The target is a methyltransferase domain-containing protein from Rhizobium.

Target sequence: MQSDSLVFFRAWVARPFQIAAIVPSGRALAEIITREITPQTGHVIELGPGTGVFTTKMIDRGVRPEDMTLVEYSQEFAGRLFSRFSGARVLSMDAARLRDLEFPPETSVGAVVSGLPLLTMRASKVTEILEGALRHLRHGGAFYQFTYMSKCPVPQSVLDHLDLTATLIGRTFLNLPPAAVYRITAGRHS

Starting nanobody, numbered sequentially: DVQLVESGGGLVNPGGSLRLSCAASGRSVSTLTMGWFRQAPGKEREFVVAISSGGSTLDAVSLEGRFTISRDNAKNTVYLQINSLRPEDTAVYYCASADDDGGVGVFDPEFYEYWGQGTLVTVSS

This is the structural model for those sequences.
């Protein structure tokens, strides 16, 4: 018997989807969404890591697990992440509650990487997630979001409300459907 | 053959902080999955946090990141830092250990083989 969160997550992952047989395309997306992540990024928060595909890629890019916080609503995936990524902090929580997290005072969060299906969420929930992420991001840090659509998955009304700019940083046609990644930053246009 | 002794419980004011200790003997905490559970009056024992042998940590959804587990291998001790204490955090807190890395079983008290006696935390209302 599976939790509703696990069933939703599995369905979401599987549905890109009838293309599940194209495992290499997941690697292409992971390359793009993590391409600006380096050891100098400092702490990284990942939202909705699922099985940890982006997590693994960030570790390959030199992020230490001790500098990672993995926010995963599904207890099944949270337990698997706990077992798989030695040193990482796993939080079994709703990403909309991200603002309530406490970090040690010297923590510098350089990036939030999101595997969440923002297009399926109400604008108010997207706002809560982004507000929470922005609360933790250092000056100059960024929120990274993938999409299978042609446009940024964050509604323009949310971007305007929070004074955010979304910039396309890459696209891959090795996915079916093709995928794109947006970098979301606070304040003035780059 | 693991023995666990909790300490550090007591009476605290709402909004305060408290650190609980779990001293282990028989095995190194670095080779075990160590967990904290709590049991409030009239309720079942519930998962709070865990630390794997590899140092990953996991906390429960309901705790909103207010609970942090850590360990000191030299002292063979695991700690539970509790911040922003609320009256509903009043409970007996138990330390537990298991040989296995847990996976999804880490949330289940039956996964853990050895348990401490518990230490009472009371948050004034």

Every structure and outcome here is a computer prediction; nothing was measured in a laboratory.

## Mutant 1: S52T, S56A, V104P

In the binder's CDR2, S52 rests against target F82, while S56 hydrogen-bonds to the F82 backbone and touches F82 and S86. In CDR3, V104 meets target E76. What happens with S52T, S56A and V104P together?

Result: Predicted affinity is far lower, and the starting nanobody remains the working design. No reliable binding pose emerges, so no single replacement can be blamed.

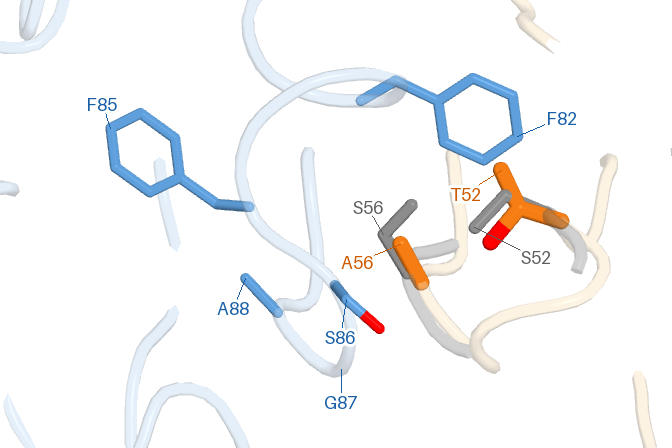
S56A and S52T near target F82 and S86, with old side chains gray, new ones orange and target residues blue. Throughout, dashed lines are the polar contacts of just the one model drawn; only those that persist from model to model count as bonds in the text.

## Mutant 2: S52I, G54S, S56Y

Between those serines, binder G54 makes a backbone hydrogen bond with target G87. How do S52I, G54S and S56Y fare?

Result: This mutant ranks far worse, with no dependable pose. All three replacements add bulk, which may crowd the turn beside target F82.

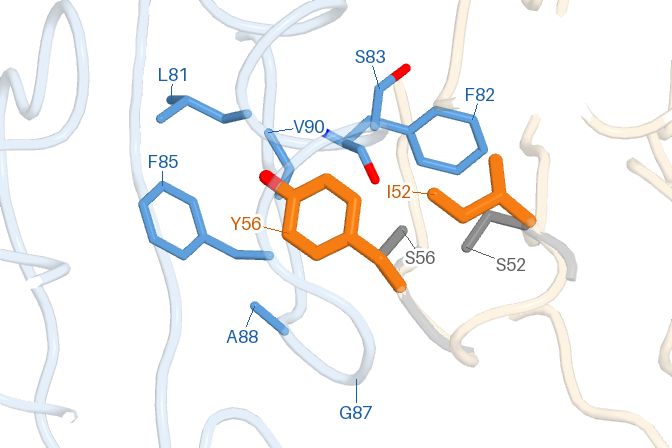
S56Y and S52I, overlaid on the earlier pose, near target F82 and F85.

## Mutant 3: S56F, L58D, F107Y

Binder L58 lies against target A78, F82 and V90, and F107 in CDR3 touches target Q75. What if L58D and F107Y accompany S56F?

Result: The predicted loss is large, and the binder's placement is uncertain. Putting a charged aspartate on a hydrophobic patch is one plausible cause.

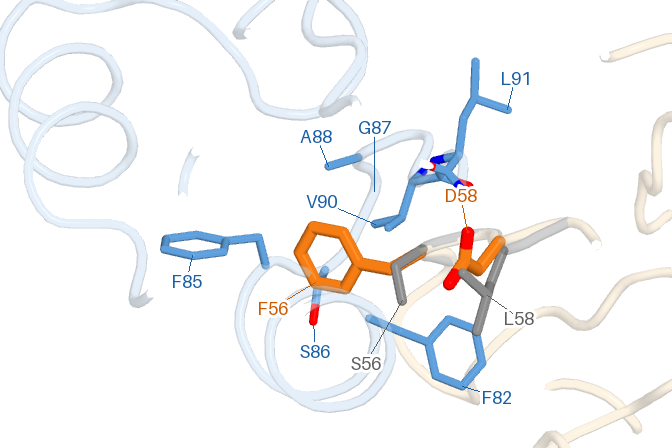
L58D and S56F, overlaid on the earlier pose, near target F82 and V90.

## Mutant 4: S56G

Binder S56 both hydrogen-bonds to and packs against target F82. What does removing its side chain with S56G do?

Result: Predicted affinity is about the same, and the working design stays. The glycine only grazes target F82 and S86 through A88, and binder G103 loses its hydrogen bond to target S83. The serine hydroxyl seems dispensable.

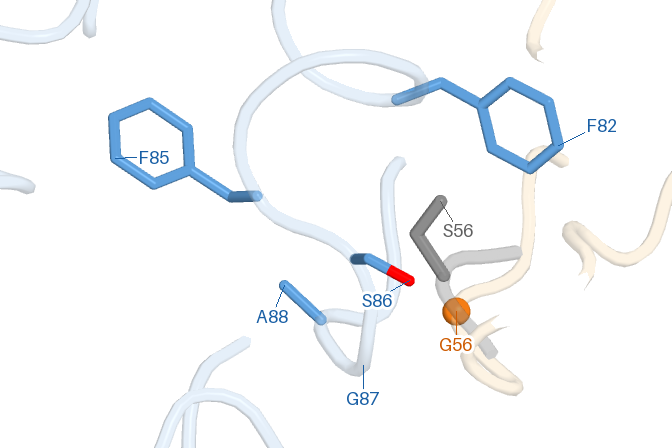
S56G beside target F82 and S86.

## Mutant 5: D101N

In CDR3, the backbone of D101 hydrogen-bonds to target S83. How does D101N, similar in shape but uncharged, compare?

Result: It is predicted to bind better and becomes the working design. N101 has no lasting contact with the target, so the contacts do not explain the gain.

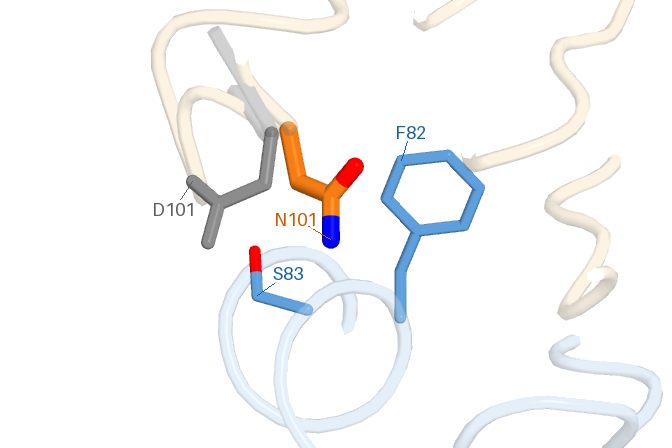
D101N near target F82 and S83.

## Mutant 6: T57E

Binder T57 forms backbone hydrogen bonds with target A88 and V90, on either side of the positively charged R89. What does T57E bring?

Result: It brings a predicted loss. E57 keeps those bonds and leans on R89 without forming a salt bridge, while binder E64 stops packing against target R97. Threonine may simply suit this extended stretch of backbone better.

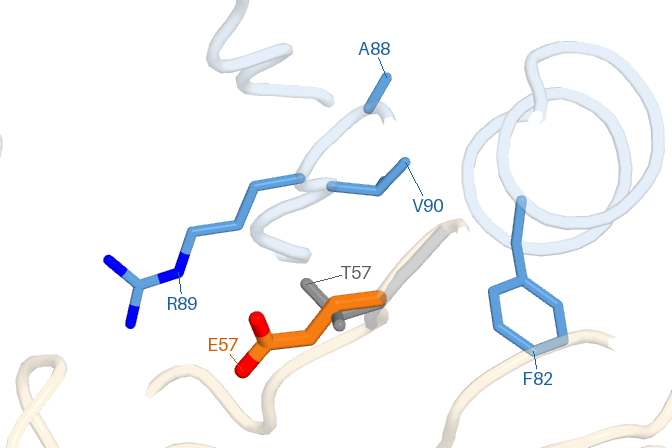
T57E beside target A88, R89 and V90.

## Mutant 7: L58M, G102Q, V106Y

Binder L58 covers target A78, F82 and V90; in CDR3, G102 brushes target S83 and V106 presses on F82. How does the combination L58M, G102Q and V106Y rank?

Result: It ranks far worse. M58 and Q102 keep their predecessors' contacts, and Y106 adds packing and a hydrogen bond to the backbone of target G79. The larger side chains may fit less comfortably, but the contacts reveal no culprit.

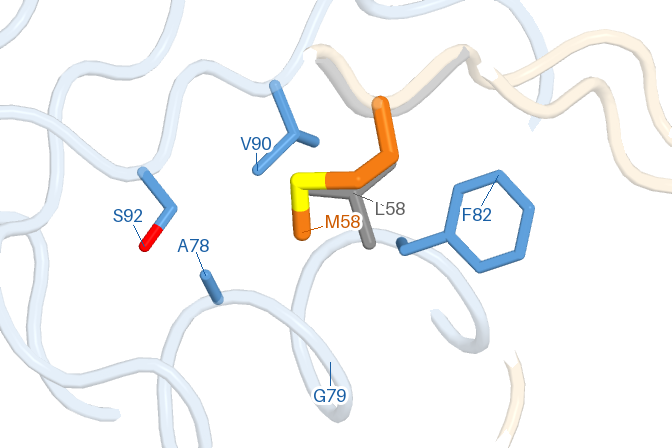
L58M near target A78, F82 and V90.

## Mutant 8: S56M

Binder S56 sits against target F82 and S86, where a helix gives way to a loop. What follows from the long, hydrophobic replacement S56M?

Result: Predicted affinity is much lower. M56 reaches target L81, F82, S83, F85, A88 and V90 but lacks the serine's hydrogen bond, and binder G54 switches its bond from target G87 to S86. Since glycine is tolerated at 56, bulk displacing the turn is the likelier cause.

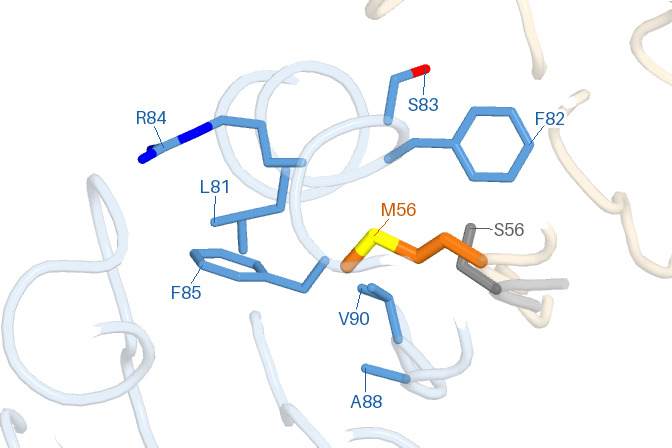
S56M among target L81, F82, F85 and V90.

## Mutant 9: T57I

Binder T57 pairs with target A88 and V90 through its backbone. How does T57I, still branched but without a hydroxyl, compare?

Result: The mutant is predicted to bind worse. The backbone bonds survive, leaving the loss unexplained by contacts. Taken with T57E, it suggests a preference for threonine's small, polar side chain.

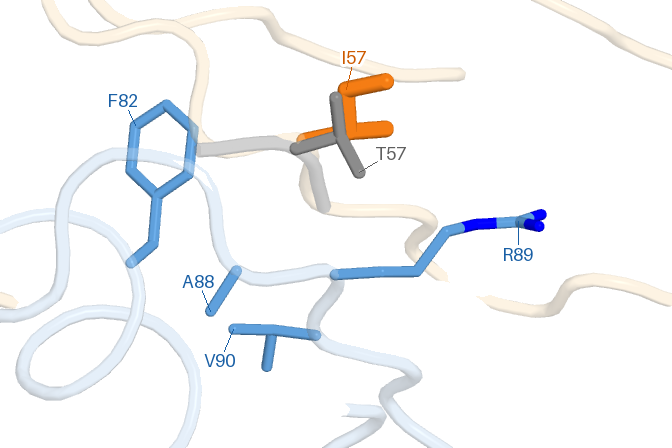
T57I beside target A88, R89 and V90.

## Mutant 10: D99T, N101D, V104P

In CDR3, neither D99 nor N101 holds a steady target contact, while V104 touches target E76. What comes of D99T, V104P and N101D, which restores the original aspartate?

Result: Predicted affinity is higher, and this becomes the working design. T99 stays clear of the target, D101 rests on target S83, and P104 touches both E76 and R80. Proline may steady the loop against the helix, though no replacement can take the credit alone. V104P also appears in mutant 1, whose loss may therefore come from its CDR2 replacements.

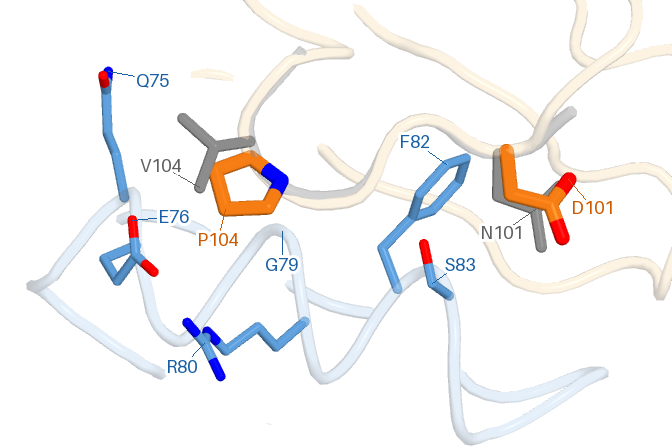
V104P and N101D along target E76, R80 and S83.

## Mutant 11: G54L

Binder G54 meets target G87 backbone to backbone. What happens when G54L gives it a side chain?

Result: The mutant ranks worse. L54 keeps the bond and adds contact with target S86. Glycine adopts backbone angles that other residues find costly, which may matter more in this turn than added contact.

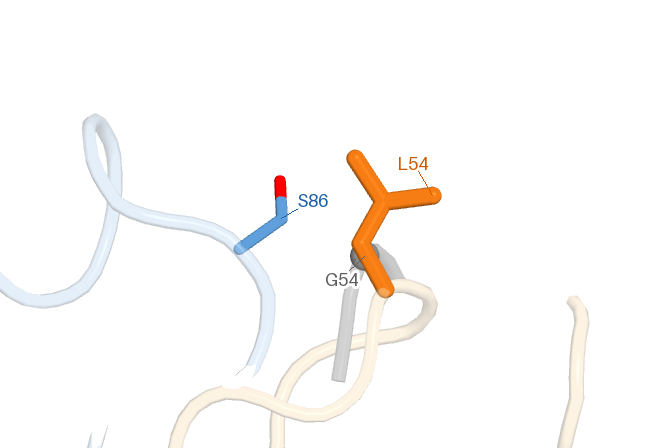
G54L beside target S86.

## Mutant 12: G54A, L58K, F107D

In the working design, G54 bonds to target G87, L58 lies on F82 and V90, and F107 touches Q75 and S92. What is the effect of G54A, L58K and F107D?

Result: A large predicted loss follows, with no trustworthy pose. Two hydrophobic side chains become charged and the turn loses a glycine; any of these could contribute.

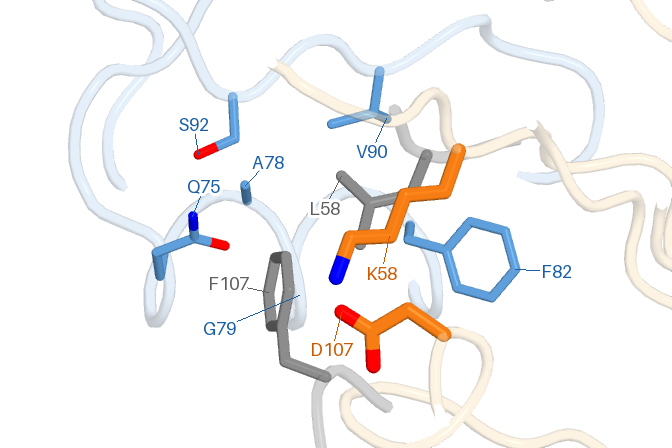
L58K and F107D near target Q75, F82, V90 and S92.

## Mutant 13: S52G, S56Y, D59T

Binder S52 and S56 flank target F82. Binder D59 forms a salt bridge with target R89, touches L91 and makes backbone bonds with V90 and S92. Where do S52G, S56Y and D59T lead?

Result: Predicted affinity is far lower, and the pose is unresolved. Bulk at 56 is again a suspect, as is losing the charge that pairs with R89.

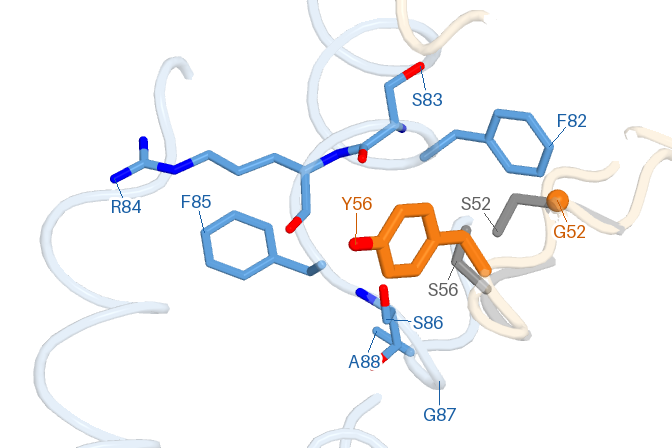
S56Y and S52G, overlaid on the earlier pose, near target F82 and S86.

## Mutant 14: I51M, G54R, D59E

Binder I51 only skims target F82, G54 bonds to G87, and D59 pairs with R89. How do I51M, G54R and D59E perform?

Result: They are predicted to bind worse. M51 still skims F82, and R54 keeps the G87 bond while adding hydrogen bonds to target S83 and S86. E59 retains its backbone bonds but loses the salt bridge despite its unchanged charge. That loss, or replacing the glycine, may outweigh the new bonds.

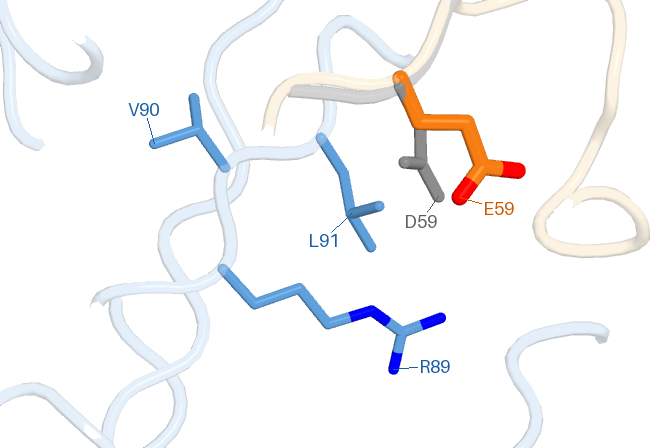
D59E beside target R89, V90 and L91.

## Mutant 15: T57A, L58R, G103Y

Binder T57 bonds to target A88 and V90, L58 covers F82 and V90, and the G103 backbone bonds to S83. What about T57A, L58R and G103Y?

Result: This mutant ranks far worse and has no convincing pose. A charge at 58 and a ring at 103 could each disturb close packing, but their effects cannot be separated.

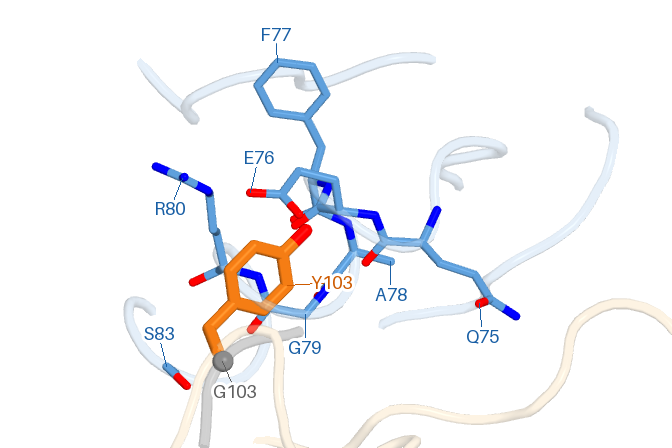
G103Y, overlaid on the earlier pose, near target G79, R80 and S83.

## Mutant 16: G103V

Binder G103 lies close to the target helix, bonded to S83. What does G103V do by itself?

Result: It produces a large predicted loss. V103 touches target G79 and R80, but the S83 bond disappears, as do the contacts of binder D101 with S83 and P104 with R80. A side chain here probably pushes CDR3 out of position.

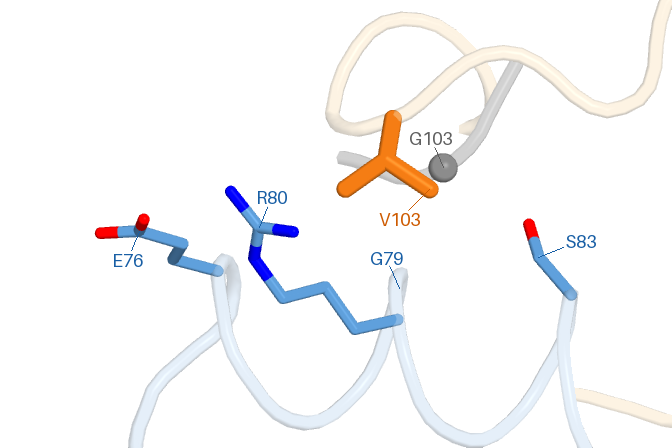
G103V near target G79, R80 and S83.

## What this target wants

The best design is mutant 10, which carries D99T and V104P relative to the start and is predicted to bind far better, with a confidently modelled interface.

Final sequence: DVQLVESGGGLVNPGGSLRLSCAASGRSVSTLTMGWFRQAPGKEREFVVAISSGGSTLDAVSLEGRFTISRDNAKNTVYLQINSLRPEDTAVYYCASATDDGGPGVFDPEFYEYWGQGTLVTVSS

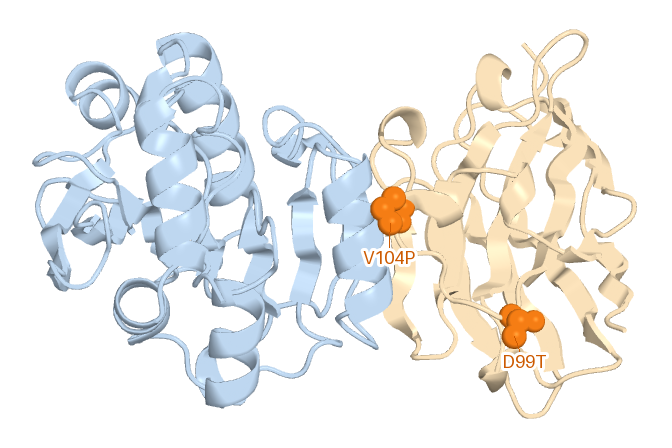
The final complex, with the target pale blue, the binder pale orange and side chains that differ from the start as orange spheres.

The predictions favor a close fit around target F82, supplied by binder T33, A50, S52, S56, L58 and V106. Position 56 does best small, as serine or glycine. Position 58 appears to need a hydrophobic side chain, although charges there were tested only alongside other replacements.

Binder T57, D59 and V61 pair through their backbones with target A88, V90 and S92. The favored side chains are threonine at 57 and aspartate at 59, which forms a salt bridge with target R89; binder E64 forms another with R97. Along the helix, the best-ranked CDR3 combines T99 and P104, with F107 resting on target Q75 and S92.

The predictions argue against replacing the glycines at 54 and 103, or adding bulk at 56. On this surface, a side chain that touches more of the target often comes with lower predicted affinity.